# Mutating a minibinder against ADP-ribosylation/crystallin J1

The target is ADP-ribosylation/crystallin J1 from Actinomycetes.

Target sequence: MSTRTLWRPTGPEELALVEASGRRAWPPRLPDQPIFYPVLNEDYATRIARDWNVKASGVGYVTRFEVATEFLDRYDVQQAGGETILEYWIPAEDLDELNAHIVGTIEVVAEYR

Starting binder: SDIHLKAIKKAFKKHGLKSYKKMTLHDYLKVKNQIAKDFFKEAVKKGVPKKIRQRQAVKFLKRAIKILFYLKKHEN

Structure prediction before any mutation:
Amino acid sequence: MSTRTLWRPTGPEELALVEASGRRAWPPRLPDQPIFYPVLNEDYATRIARDWNVKASGVGYVTRFEVATEFLDRYDVQQAGGETILEYWIPAEDLDELNAHIVGTIEVVAEYR
Amino acid sequence: SDIHLKAIKKAFKKHGLKSYKKMTLHDYLKVKNQIAKDFFKEAVKKGVPKKIRQRQAVKFLKRAIKILFYLKKHEN
């Protein structure tokens, strides 16, 4: 099975829900959030955690997880600005299926304050 | 496109941003999220089915972000 490593910067509320799932699933998006934004490198996730999540909630976490390429091959990689600003834009309705294609667990790999 | 440009300008105004050239990463994240949210809200008002409007938000955002980075590159 082929997988791709993805990262997601997140805050304490979302992380608590991830932990409650046994680190196996991302929670559903809020009703007004139509897109889930996993990213393709740790440096970009770190920049978001430090620039966005710390400002939003006082702490930013960088998480890392593996997703089967069978699922990801349905989507384009989106590039915004720089070479390492790479992400997927996953419609919120597809998040349950993304979760079903996570291989292993979602791991916290860094924390910023 | 006129509709994408309007969405970009609305998001910039909502977040007090004046310059595409000076847009930081934090500014980009605010604008990106706002454009998708505003499109989705409008689609709800028009009665677009939930499954369709989420996919339309992705397509709309793709074009809008291309235009945004064109504006960033070409602002005086």

All structures and binding effects here come from computation rather than measurement.

## His26 to Lys

The binder's His26, in helix 2, rests against the target's Trp52 and Lys55. With lysine there, the mutant ranks about level, so the starting design remains the incumbent, the best so far. Lys26 gives up that packing and sits near the like-charged Lys55, at no evident cost.

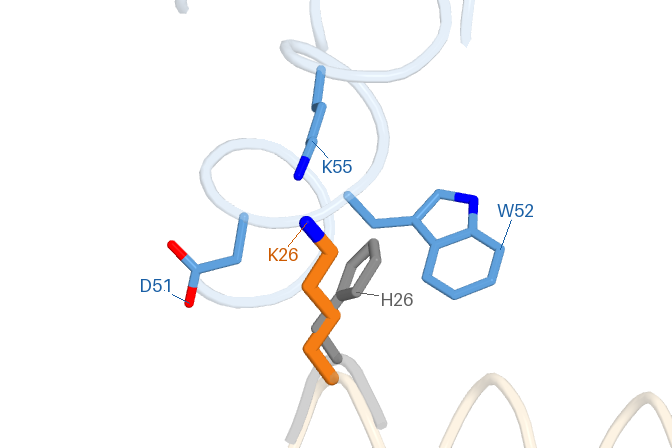
His26 to Lys, with the old side chain gray, the new one orange and target residues Asp51, Trp52 and Lys55 blue. Each close-up shows one of several predicted models, with close polar atoms joined by dashes; the text counts only contacts that most of the models share.

## Phe69 to Leu

In binder helix 3, Phe69 lies on the target's Ala80 and Gly81. Leucine leaves predicted binding essentially unchanged and is not kept. It still reaches Ala80, so a smaller hydrophobic group may suffice.

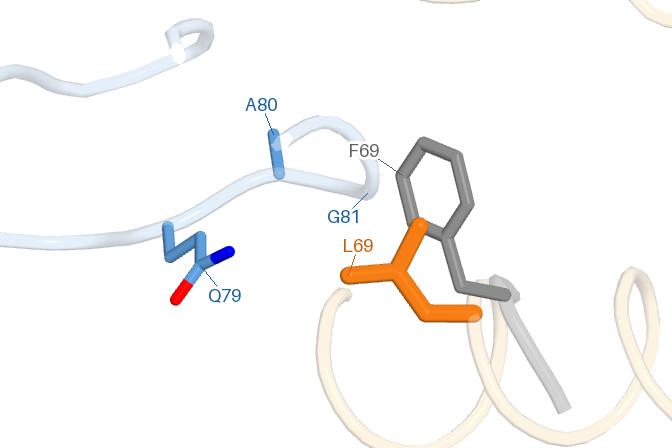
Phe69 to Leu beside target Gln79, Ala80 and Gly81.

## His26 to Val

Valine now replaces the histidine lying against target Trp52 and Lys55. This mutant is predicted to bind better and becomes the incumbent. Val26 contacts the target's Asp51 and Trp52; a compact nonpolar group probably fits beside the indole better than histidine or lysine does.

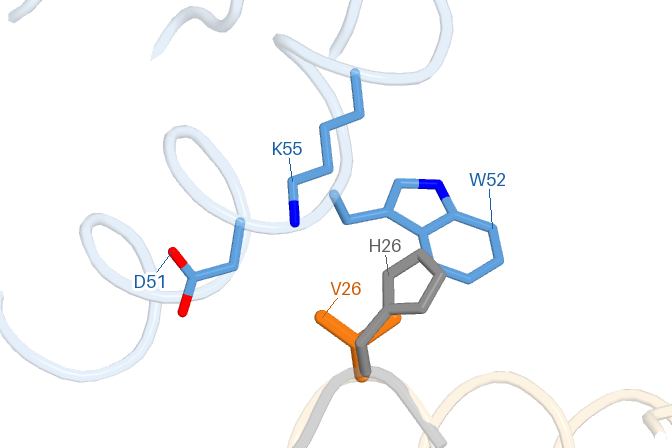
His26 to Val with target Asp51, Trp52 and Lys55.

## Asn33 to Phe, Lys51 to Tyr and Leu61 to Lys

The binder's Asn33 and Lys51 graze target Tyr37 and Glu93, respectively, while its Leu61 nestles against target Tyr37 and Trp89. The triple mutant ranks far lower and is dropped. It cannot be placed reliably, so its contacts are unknown. Burying a charge at position 61 could be costly, but no mutation is tested alone.

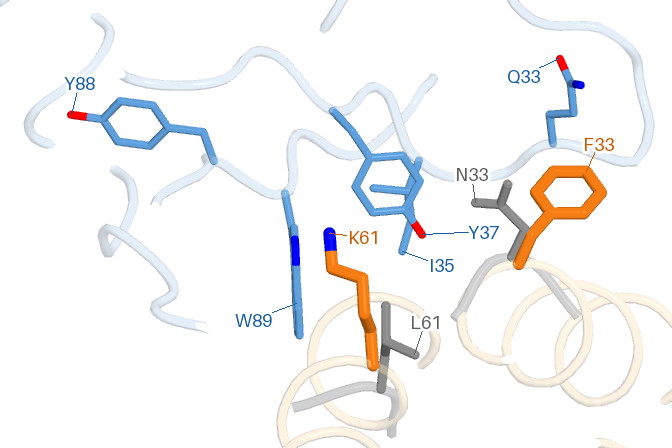
Leu61 to Lys and Asn33 to Phe, overlaid on the incumbent's pose near target Tyr37 and Trp89.

## Tyr28 to Met, Lys32 to Arg and Arg63 to Pro

Binder Tyr28 touches target Ala80 and hydrogen-bonds to Glu87. Binder Lys32 forms a salt bridge with that glutamate and lies against target Tyr37 and Trp89, while binder Arg63 has no lasting contact. Together the mutations are expected to enhance affinity, and all three carry forward.

Met28 keeps the Ala80 contact without the hydrogen bond, Arg32 retains Tyr37 and the salt bridge, and Pro63 stays off the target. Arginine's broad charged group may suit Glu87, though the credit cannot be divided.

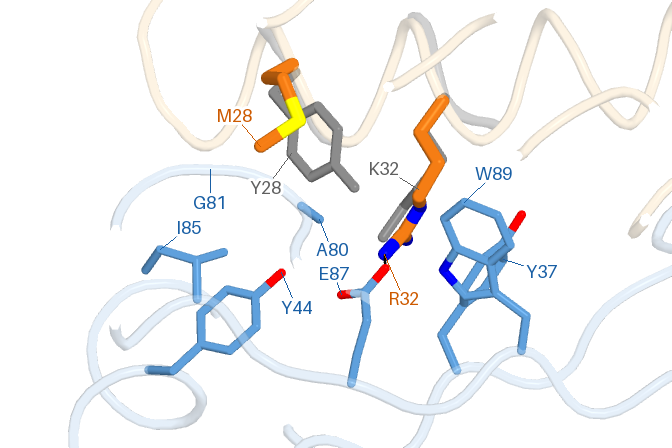
Lys32 to Arg and Tyr28 to Met among target Tyr37, Ala80, Glu87 and Trp89.

## Ala57 to Gln

The binder's Ala57 sits on target Pro34. Glutamine makes little difference to the ranking, and alanine stays. Gln57 meets target Ile35 instead, while binder Gln54 shifts from target Pro34 and Ala92 to Pro91, perhaps an even trade.

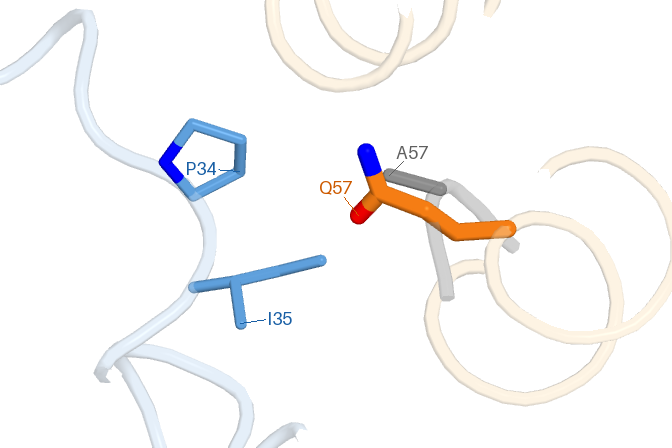
Ala57 to Gln next to target Pro34 and Ile35.

## Lys50 to Glu

This mutation reverses the charge of binder Lys50, which only brushes target Glu93. The modelled interaction holds steady, leaving the incumbent in place. Glu50 finds no regular partner, suggesting a peripheral position.

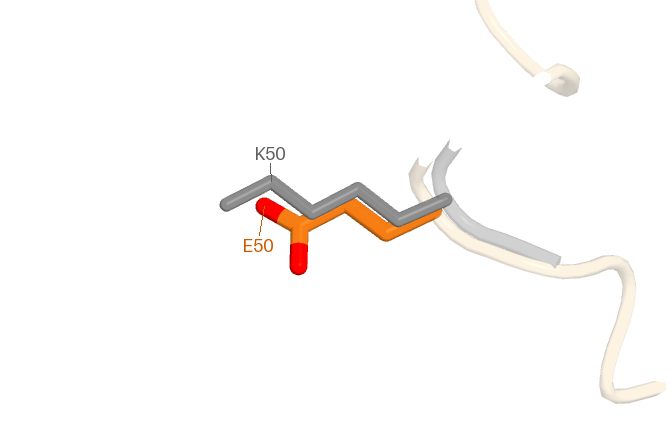
Lys50 to Glu, with no target residue near enough to draw.

## Leu25 to His, Leu29 to His and Leu61 to Ala

Three binder leucines change: Leu25 contacts target Tyr44 and Arg47, Leu29 contacts target Tyr44, Ile48 and Trp52, and Leu61 contacts target Trp89. The mutant is predicted to bind much more weakly and is discarded.

His25 and His29 hydrogen-bond to the target's Asp51 and Tyr44, respectively, while Ala61 falls out of contact. The new bonds probably cannot repay the lost hydrophobic burial, although the individual effects are unresolved.

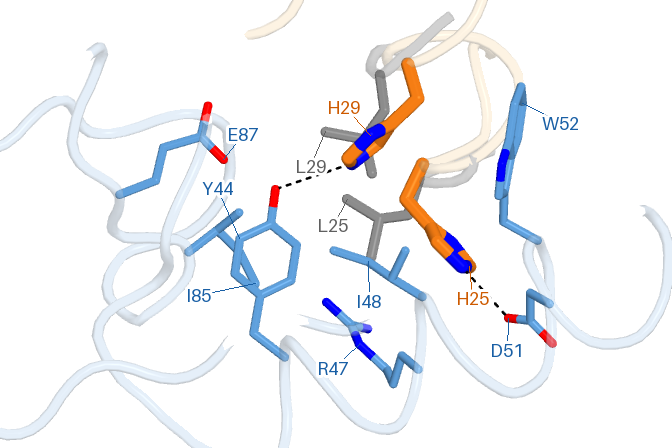
Leu25 to His and Leu29 to His facing target Tyr44, Arg47, Ile48, Asp51 and Trp52.

## Asn33 to Ile

Binder Asn33 makes only glancing contact with target Tyr37 and Trp52. Isoleucine ranks alongside the incumbent and is not adopted. It presses against both rings, but binder Arg32 loses its Tyr37 packing, which may offset the benefit.

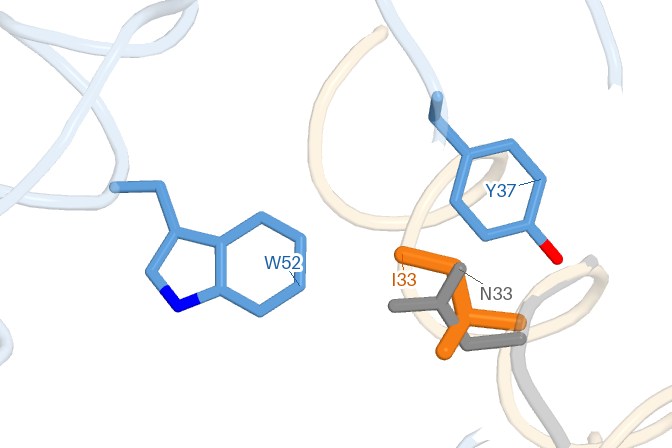
Asn33 to Ile beside target Tyr37 and Trp52.

## Asn33 to Thr

Threonine next replaces the same asparagine at the edge of target Tyr37 and Trp52. Expected affinity hardly moves, so Asn33 remains. Thr33 skims the target's Gln33 and Tyr37, apparently exchanging one loose fit for another.

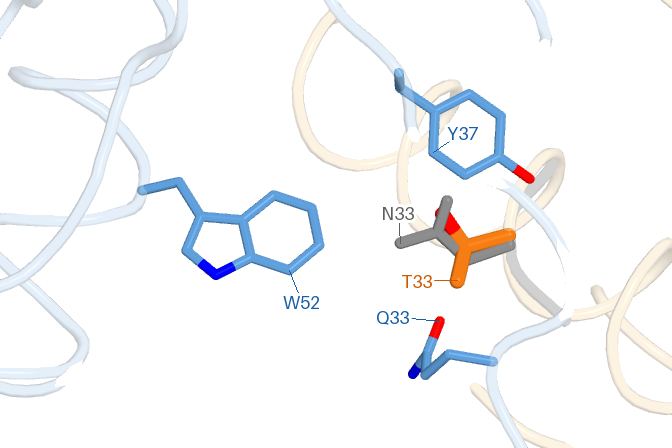
Asn33 to Thr near target Gln33, Tyr37 and Trp52.

## Arg53 to Ala

Arg53, in binder helix 3, has no persistent contact with the target. With alanine, the modelled interaction gets stronger, and this mutant takes over as the incumbent. Ala53 is also out of contact. Elsewhere, binder Lys51 settles against target Glu93 and binder Met28 leaves target Ala80, but these shifts do not clearly explain the gain.

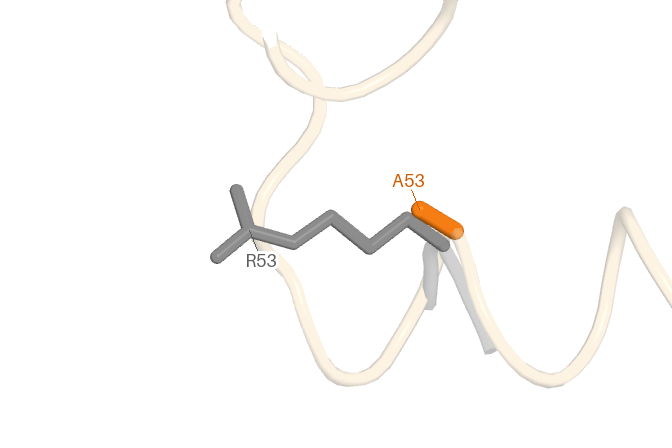
Arg53 to Ala, with no target residue within drawing range.

## Gln54 to Ser

Binder Gln54 contacts target Pro34, Ala92 and Glu93 and hydrogen-bonds to the Glu93 backbone. The serine mutant is predicted to bind about as well, and the incumbent stands. Ser54 touches target Pro34 and Pro91 without that bond, suggesting the bond adds little.

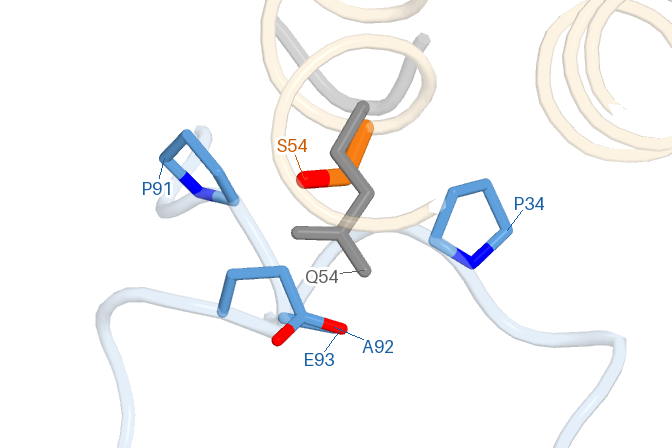
Gln54 to Ser among target Pro34, Pro91, Ala92 and Glu93.

## Phe40 to Leu

The binder's Phe40 leans on the target loop at Asp32 and Pro34. Leucine brings no clear change in rank and is passed over. It covers the same residues, so an aromatic ring seems optional.

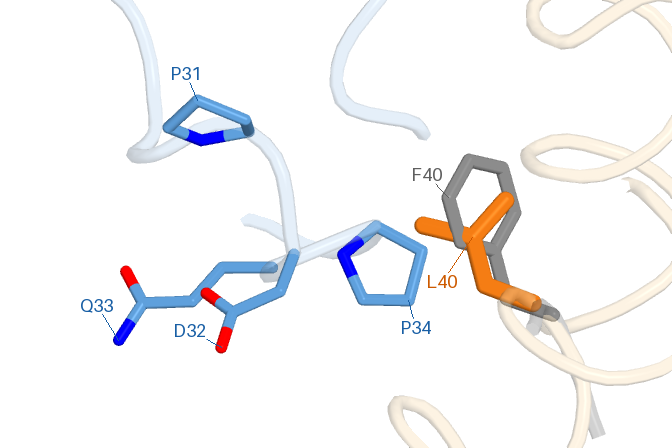
Phe40 to Leu along target Pro31, Asp32, Gln33 and Pro34.

## Leu29 to Met

Binder Leu29 fits against target Tyr44, Ile48 and Trp52. Predicted affinity is similar with methionine, so leucine is retained. Met29 loses Tyr44 but holds Ile48 and Trp52, and binder Leu25 now reaches Ile48, probably keeping the patch covered.

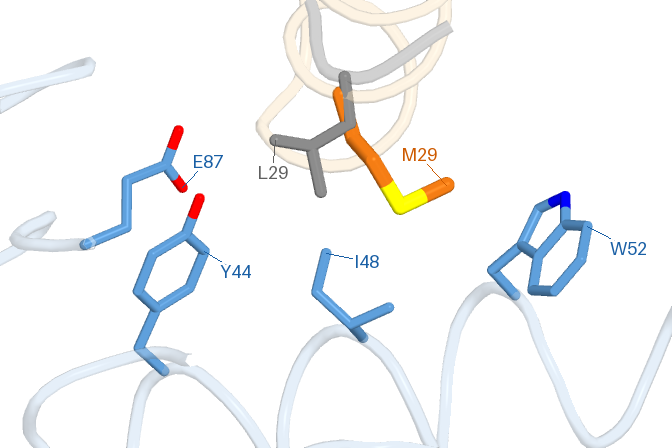
Leu29 to Met against target Tyr44, Ile48 and Trp52.

## Gln54 to Ala

Alanine trims the binder glutamine that spans target Pro34, Ala92 and Glu93. The ranking is practically unchanged, and Gln54 stays. Ala54 touches only target Pro91; like serine, it suggests the longer side chain is dispensable.

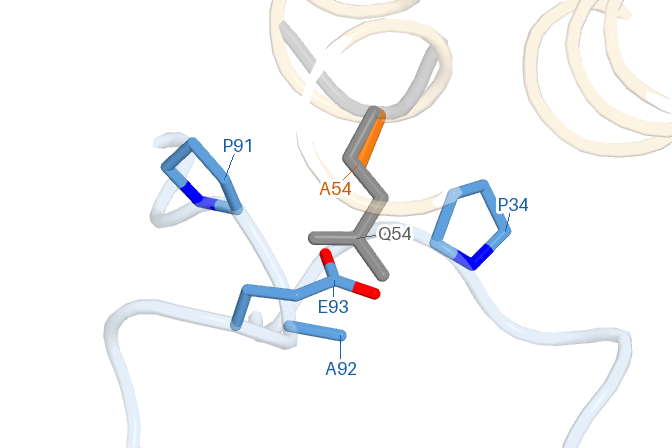
Gln54 to Ala with target Pro34, Pro91, Ala92 and Glu93.

## Val58 to Trp

Binder Val58 is tucked among target Ile35, Trp89 and Pro91. Tryptophan is expected to reduce affinity sharply and is rejected. Trp58 keeps those neighbors and even hydrogen-bonds to the Trp89 backbone, but packing is lost between binder Arg32 and target Glu87, and between binder Gln54 and target Glu93. The bulky ring may crowd the site and shift the binder.

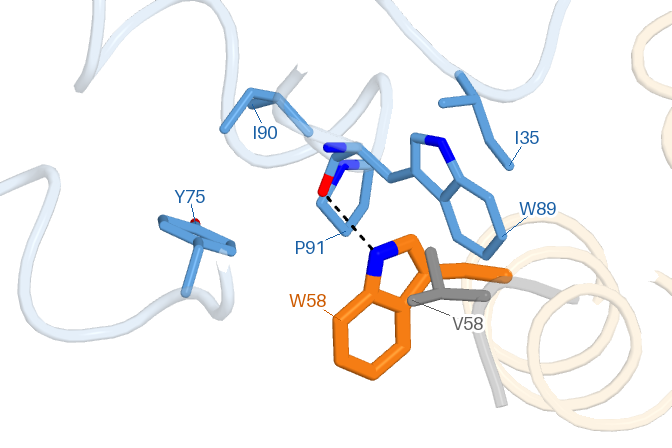
Val58 to Trp amid target Ile35, Trp89 and Pro91.

## Ile67 to Leu

The binder's Ile67 makes no sustained target contact. Leucine ranks roughly the same and is not carried forward. It too stays clear of the target, which may explain the neutral result.

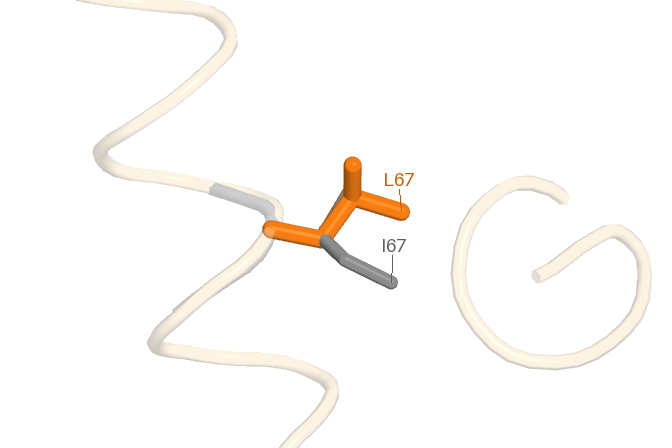
Ile67 to Leu, with no target residue close enough to show.

## Arg55 to Ser

Binder Arg55 lies against target Pro91 and Glu93 and forms salt bridges with Glu93 and Asp94. With serine, modelled binding is much the same, and the incumbent holds. Ser55 merely grazes Pro91, so the bridges may contribute little, perhaps because water competes for the charges.

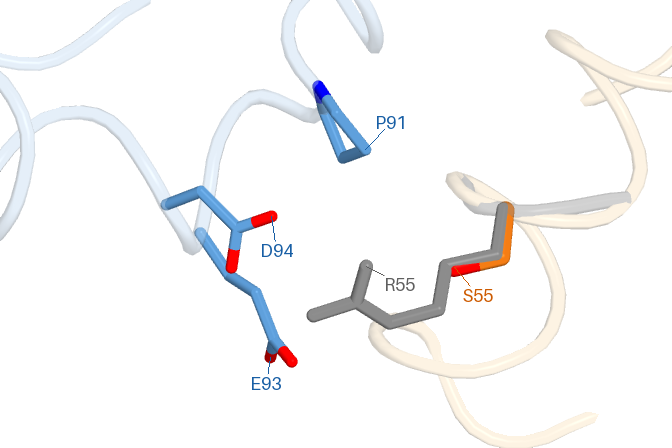
Arg55 to Ser near target Pro91, Glu93 and Asp94.

## The final design and what the target favors

The best design carries His26 to Val, Tyr28 to Met, Lys32 to Arg, Arg53 to Ala and Arg63 to Pro. It ranks far higher than the start, and its interface is predicted with confidence.

Final binder: SDIHLKAIKKAFKKHGLKSYKKMTLVDMLKVRNQIAKDFFKEAVKKGVPKKIAQRQAVKFLKPAIKILFYLKKHEN

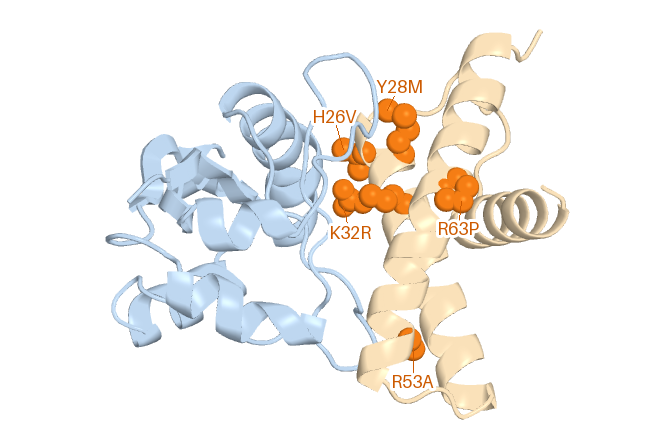
The final complex, with the target pale blue, the binder pale orange and side chains that differ from the start as orange spheres.

On binder helix 2, the predictions favor nonpolar side chains at 25, 26 and 29, covering the target helix from Tyr44 to Trp52. Valine is the preferred residue of those tried at 26, and either leucine or methionine serves at 29. Binder Arg32 pairs with target Glu87, although its predicted benefit is seen only alongside Met28 and Pro63.

On helix 3, they favor the hydrophobic group of Val58, Leu61 and Ile65 around target Trp89, with a compact residue at 58. Away from the interface, alanine is preferred to arginine at 53. Binder positions 33, 40, 54, 55, 57 and 69 tolerate the single mutations tried.

The predictions argue against tryptophan at 58 and, on the evidence of combined mutations only, against polar replacements for Leu25 and Leu29 or a charged or tiny one for Leu61. Overall, they favor well-fitted hydrophobic packing over added hydrogen bonds.